# Designing a minibinder against a Vulcanisaeta ASCH domain-containing protein

The target is an ASCH domain-containing protein from Vulcanisaeta, and the sequence used here may be just one domain of it.

Target sequence: MRRVVYLGRHLMLKSKYLDKVGNNRFTTVRLGIIRPRYREVFIHSGGMVIAKARILGTVYKRVSELTDDDAVADGFTNRQALVEELRRIYGEVSNDDWVTILTLEVVKLIGRKDDGSVGLSPVDIARLALRYNVPMSDEERRVLVELVNEGSVRKVAIKLFNSFRGRYVIRRVVRRALKHLMSMGVISRD

Starting binder, 65 residues: MEEEIKELEKELKKILEPEILELAMEMVNGSGPGGKRFLIHEFKESLKNPNAKQLIVDFVKEVNQ

Modelled complex:
């Protein structure tokens, strides 16, 4: 379907993609041509508002024009995985169909997404934790070092845990490090 | 490393239901060396906690949801 859809103030995100909101910037790929009406939107999951995000940009492509880079940026191993997910969600998806790639930046976390982020990326938190030598085990330190070296939660998840689900493990390490940074006064919500 | 994994499985079996134990061991055995080291450490530290079963079950379920 080629119909233009105007995006209002609310953007729905499936619960299995909620780890994306823990990053400062993320993408979402939607079937069709979607034009934002507002610069900022509220992200919803499971009937709850979980974040406010700013739309940094939109890119319109045919499905045939999606690349492995687009897929990796969106949280998939490759183009095929992204296209298969689109087919799972939307049913029949052809190479001639349009998709919209939205790039979003988290402005504020709200509601049930409880990672406690203060607008810092996982990589930023890892750098600070290592710099200020927060309490951590040797194993936690190795995870944080890998995160700084690779620059990507996704890459570390695959490298250490052979699975994108490893991002949940890494996020737990980052959350613990953030708590220490806050208790030490390095980071303040104020 | 393999001996540490066998010891860990033995300890986890004492407190975990078979379904959760299987997932926990798949997490460990499916990971690369660094991930194995991390997970062995995480589980061993959790076993020291009086609430070990609940902590480990919550962790395993979170990762595998």
């Amino acid at each position: 379907m080629r119909r233009v859809v105007y995006l209002g103030r609310h953007l729905m995100l499936k619960s299995k993609y909620l780890d994306k909101v823990g990053n400062n910037r993320f993408t979402t790929v939607r079937l069709g041509i979607i034009r934002p009406r507002y610069r900022e939107v509220f992200i919803h999951s499971g009937g709850m508002v979980i974040a406010k995000a700013r739309i940094l940009g939109t890119v319109y492509k045919r499905v045939s024009e999606l690349t492995d880079d687009d897929a990796v940026a969106d949280g998939f191993t490759n183009r095929q995985a992204l296209v298969e997910e689109l087919r799972r969600i939307y049913g029949e998806v052809s190479n001639d169909d349009w998709v919209t790639i939205l790039t979003l930046e988290v402005v504020k976390l709200i509601g049930r997404k409880d990672d406690g982020s203060v607008g810092l990326s996982p990589v930023d938190i890892a750098r600070l934790a290592l710099r200020y030598n927060v309490p951590m085990s040797d194993e936690e330190r190795r995870v944080l070092v890998e995160l700084v070296n690779e620059g990507s939660v996704r890459k570390v998840a695959i490298k250490l845990f052979n699975s994108f689900r490893g991002r949940y493990v890494i996020r737990r390490v980052v959350r613990r490090a953030l708590k220490h940074l806050m208790s030490m006064g390095v980071i303040s919500r104020d | 490393m393999e001996e540490e994994i066998k010891e860990l499985e033995k300890e986890l079996k004492k407190i975990l239901e078979p379904e959760i134990l299987e997932l926990a061991m798949e997490m460990v055995n499916g990971s690369g060396p660094g991930g194995k080291r991390f997970l062995i450490h995480e589980f061993k530290e959790s076993l020291k906690n009086p609430n070990a079963k609940q902590l480990i079950v919550d962790f395993v379920k979170e990762v595998n949801q």

The site is mostly helical. The target's nonpolar V143, L160, F161, V169 and V173 are accompanied by acidic E139 and E140, basic R165, R172 and R176, Y168, and the loop residues S137 and N162.

Nothing here is measured: every structure and outcome is a prediction. Each trial makes one swap in the running best, which is initially the starting binder.

## Trial 1: F38->M

F38, in the binder's third helix, lies against the target's E139, E140, V143, F161, V169 and V173. As a result of the swap, predicted affinity is lost. The variant has no reliable pose. In this background, flexible methionine may be a poor substitute for a rigid ring.

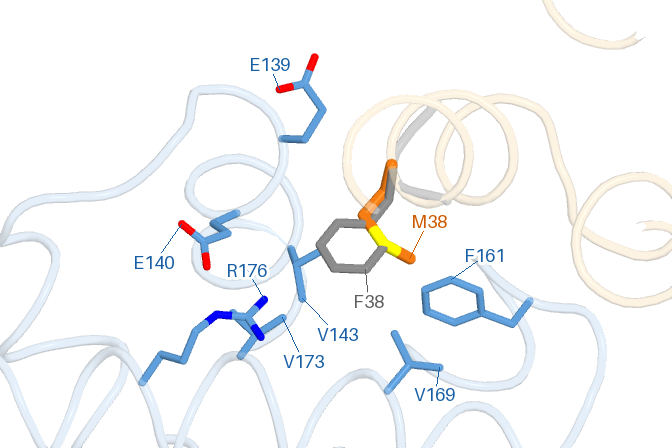
F38->M overlaid on the earlier pose near target V143, F161 and V169, with the old side chain gray, the new one orange and target residues blue. Each close-up shows one of several predicted models, with close polar atoms joined by dashes; the text follows the consensus of the predictions, so the two can differ.

## Trial 2: F59->Y

F59, in the binder's fourth helix, rests on the target's V169 and R172. For modelled binding, the swap is harmful. The model cannot place the variant with confidence. The added hydroxyl may be hard to accommodate without a polar partner.

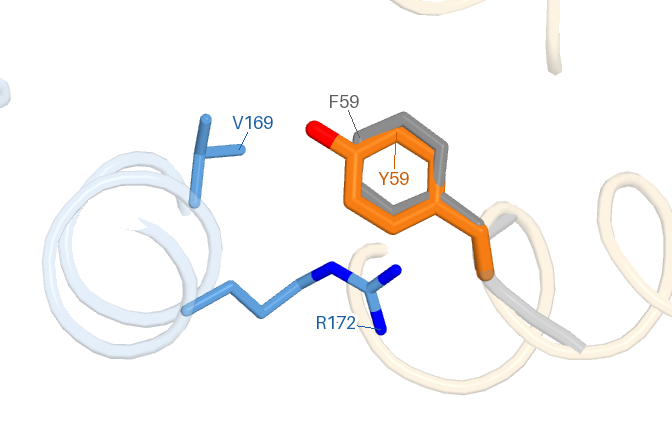
F59->Y overlaid on the earlier pose, with target V169 and R172.

## Trial 3: G32->Y

The binder's loop residue G32 makes a backbone-to-backbone hydrogen bond with the target's L160. Against the running best, the variant loses on predicted affinity. Its position on the target is uncertain. A large ring probably does not fit where the backbones come so close.

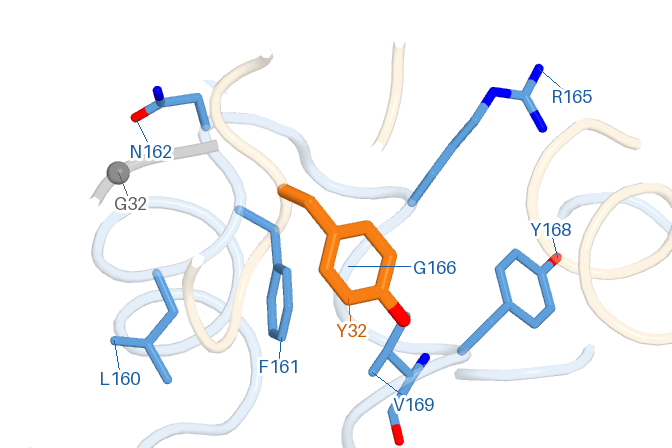
G32->Y overlaid on the earlier pose, near target L160, F161 and N162.

## Trial 4: E62->F

E62, in the binder's fourth helix, forms a salt bridge with the target's R172. With phenylalanine here, computed affinity falls. No dependable complex emerges, and either the missing charge or the added bulk could be responsible.

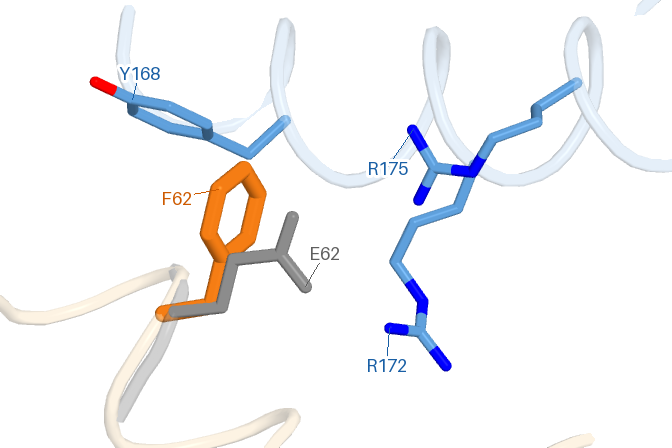
E62->F overlaid on the earlier pose, with target Y168, R172 and R175.

## Trial 5: S31->L

S31, in a binder loop, sits against the target's F161. The swap is predicted to harm binding. The variant finds no convincing placement, perhaps because leucine is too large for this turn.

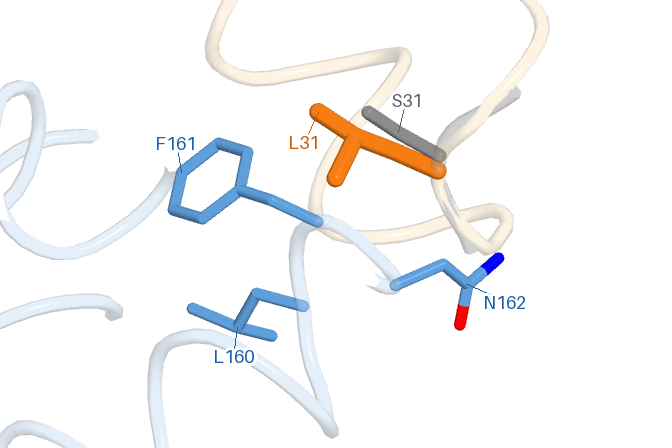
S31->L overlaid on the earlier pose, with target L160, F161 and N162.

## Trial 6: Q65->R

Q65, the binder's last residue, only grazes the target's R165 and Y168. The arginine variant trails the running best on predicted affinity. Its pose is unresolved. Repulsion from R165 is plausible, though such faint contact explains little.

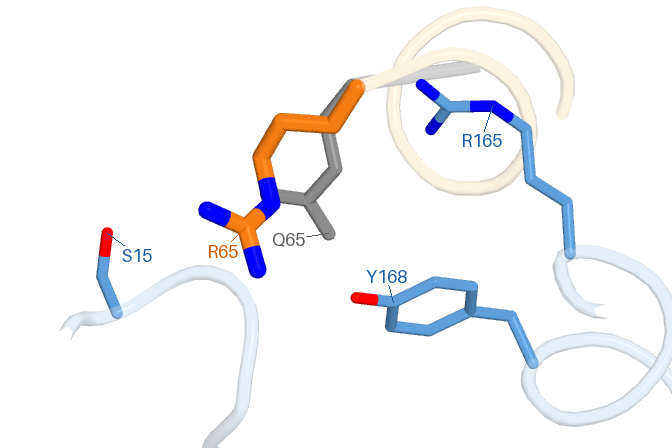
Q65->R overlaid on the earlier pose, with target S15, R165 and Y168.

## Trial 7: S31->E

This swap puts an acid in place of the binder's serine beside target F161. As a result, modelled affinity drops. No trustworthy pose is found. Since leucine also fares poorly, size or the loss of serine's hydroxyl may matter more than charge.

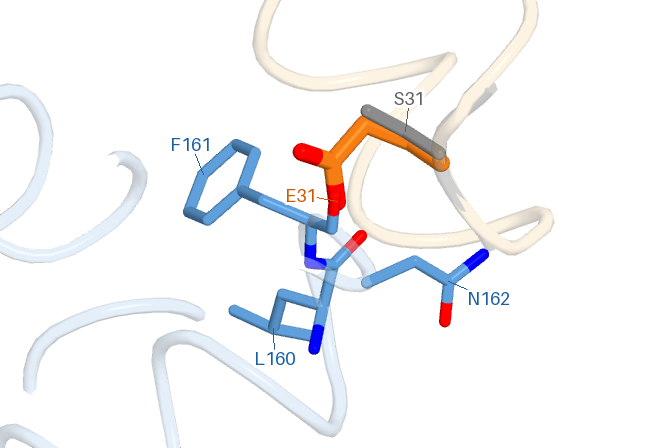
S31->E overlaid on the earlier pose, with target L160, F161 and N162.

## Trial 8: H41->N

H41, in the binder's third helix, hydrogen-bonds to the target's S137 and leans on both S137 and E139. For predicted binding, the swap is detrimental. The variant's placement is unreliable. Asparagine can hydrogen-bond too, but probably lacks the ring's reach and flat surface.

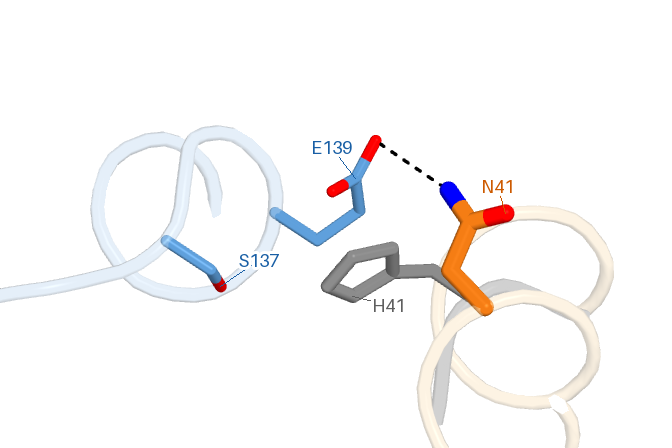
H41->N with target S137 and E139.

## Trial 9: V63->D

V63, in the binder's fourth helix, touches the target's V169. Against the running best, the variant loses on computed affinity. It cannot be positioned confidently. A charge beside valine is likely costly, and aspartate also suits helices poorly.

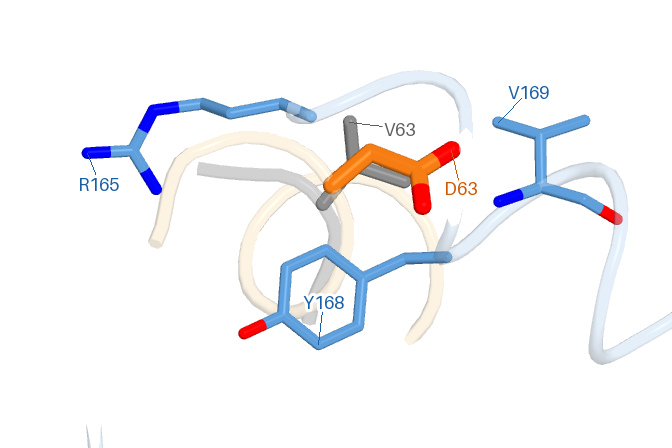
V63->D overlaid on the earlier pose, with target R165, Y168 and V169.

## Trial 10: N64->F

N64, at the end of the binder's fourth helix, makes only marginal contact with the target's R165. As a result of the swap, predicted affinity rises greatly, and the variant becomes the running best.

F64 now lies against R165. The binder's V63 gains a backbone hydrogen bond to that arginine while losing its contact with target V169. An aromatic ring suits arginine's long chain and flat charged tip, and may anchor this end of the helix.

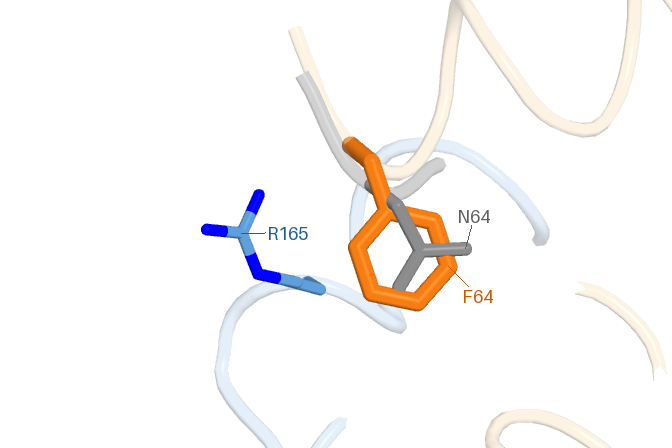
N64->F with target R165.

## Trial 11: F38->V

In the design carrying F64, the binder's F38 still covers the target's E139, E140, V143, F161, V169 and V173. For modelled binding, the swap is very harmful. No credible pose results. With these neighbours, the binder may still depend on the ring's broad coverage.

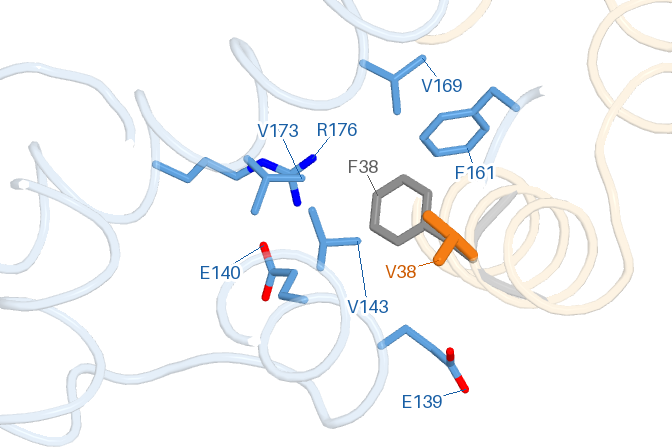
F38->V overlaid on the earlier pose, near target V143, F161, V169 and V173.

## Trial 12: L39->Y

L39, in the binder's third helix, presses on the target's F161. The tyrosine variant loses to the running best by a wide margin on predicted affinity. Its pose is doubtful. A longer ring with a polar tip probably fits this nonpolar spot badly.

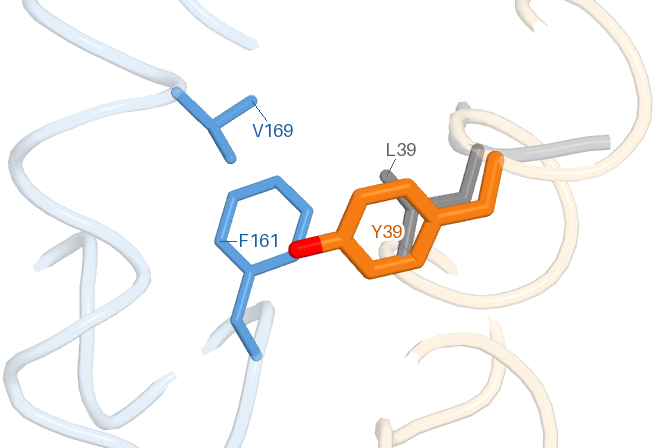
L39->Y with target F161 and V169.

## Trial 13: G35->L

G35, in the binder's third helix, hydrogen-bonds through its backbone to the backbone of target L160. With leucine here, computed affinity falls sharply. The model settles on no clear placement. The side chain likely prevents the close approach that glycine allows.

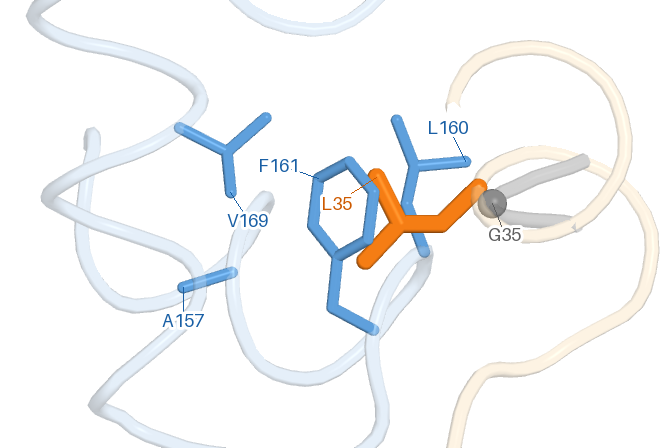
G35->L overlaid on the earlier pose, with target A157, L160, F161 and V169.

## Trial 14: E42->L

In the running best, E42 in the binder's third helix forms salt bridges with the target's R172 and R176. For predicted binding, the swap is beneficial, and it is kept alongside F64.

L42 only brushes R172, and the binder's E62 also loses its salt bridge to that arginine. These contacts do not explain the gain. Exposed salt bridges may contribute little here, and leucine may steady the helix.

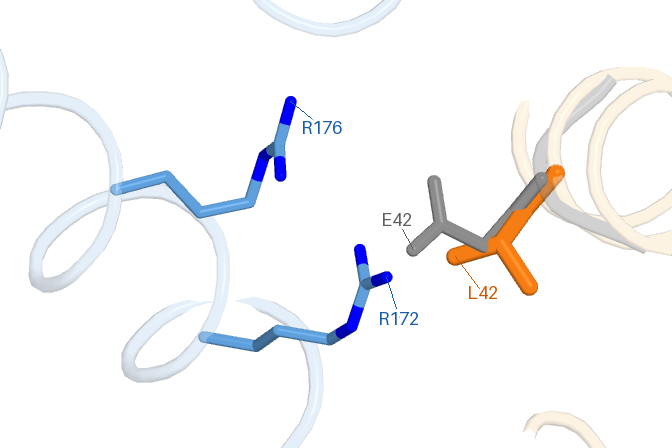
E42->L with target R172 and R176.

## Trial 15: G32->A

The binder's G32 still has its backbone hydrogen bond to target L160. Against the running best, the variant wins on predicted affinity, and A32 is carried forward with L42 and F64.

Alanine keeps the hydrogen bond and adds packing against L160. The binder's R37 also no longer sits close to the like-charged target R142. A methyl group seems to fit where tyrosine does not, and may stiffen the loop.

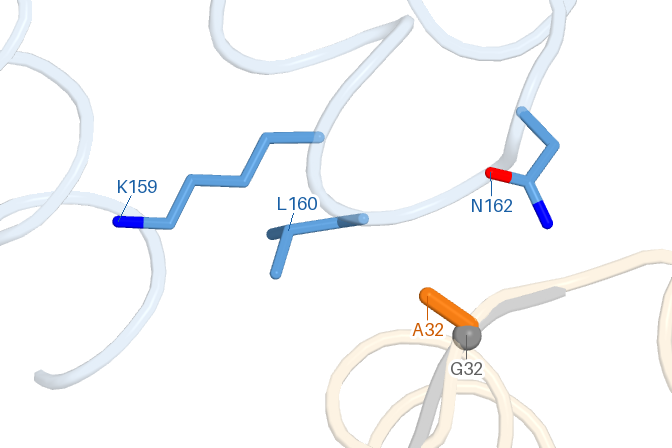
G32->A with target K159, L160 and N162.

## Trial 16: F38->V

The swap from trial 11 is now made with A32 and L42 present. Beforehand, the binder's F38 contacts the target's E139, E140, V143, F161, V169 and V173. As a result of the swap, predicted affinity is gained, and V38 is kept.

Valine retains E139, V143 and F161 but gives up the rest, so its contacts alone do not account for the improvement. The opposite outcome in trial 11 points to context: A32, L42 or both may let the helix settle with a smaller side chain. No trial separates their roles.

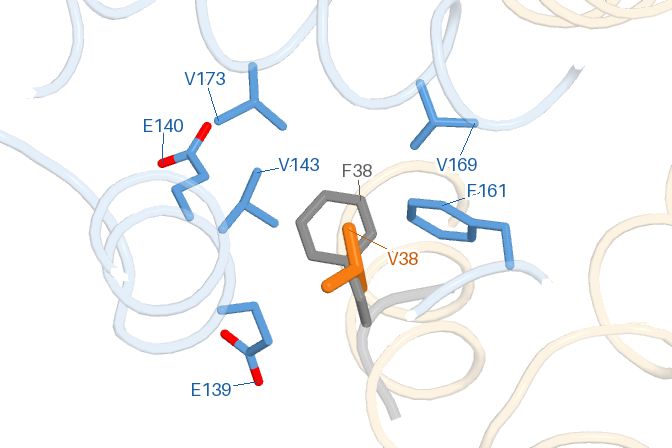
F38->V with target E139, E140, V143, F161, V169 and V173.

## The resulting design

The overall best carries G32->A, F38->V, E42->L and N64->F. Its predicted binding is far better than the starting binder's, and its interface is modelled with confidence.

Final sequence: MEEEIKELEKELKKILEPEILELAMEMVNGSAPGGKRVLIHLFKESLKNPNAKQLIVDFVKEVFQ

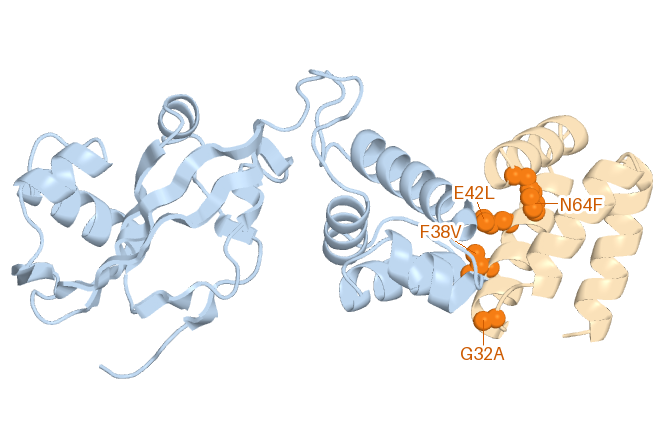
The whole final complex, with the target pale blue, the binder pale orange and side chains that differ from the start as orange spheres.

## What the predictions favor

Around the target's L160, F161 and N162, the predictions favor small binder residues and close backbone contact: G30, S31, A32 and G35. Alanine improves on glycine at 32, but tyrosine there, leucine at 35, and leucine or glutamate at 31 are disfavored.

The binder's third helix covers the target's nonpolar patch with V38 and L39, while H41 hydrogen-bonds to target S137. Tyrosine at 39 and asparagine at 41 are best avoided. Position 38 depends on its surroundings: phenylalanine is preferred in the earlier designs, and valine once A32 and L42 are in place.

In the fourth helix, the predictions favor F59 against target V169 and R172, valine over aspartate at 63, and above all F64 against target R165. The binder's E62 and Q65 end up against target Y168, and both are preferred to the replacements tried. Pairing acids with the target's arginines is not essential: leucine outperforms glutamate at binder position 42, and in the final model target R172 hydrogen-bonds to the binder's neutral S46.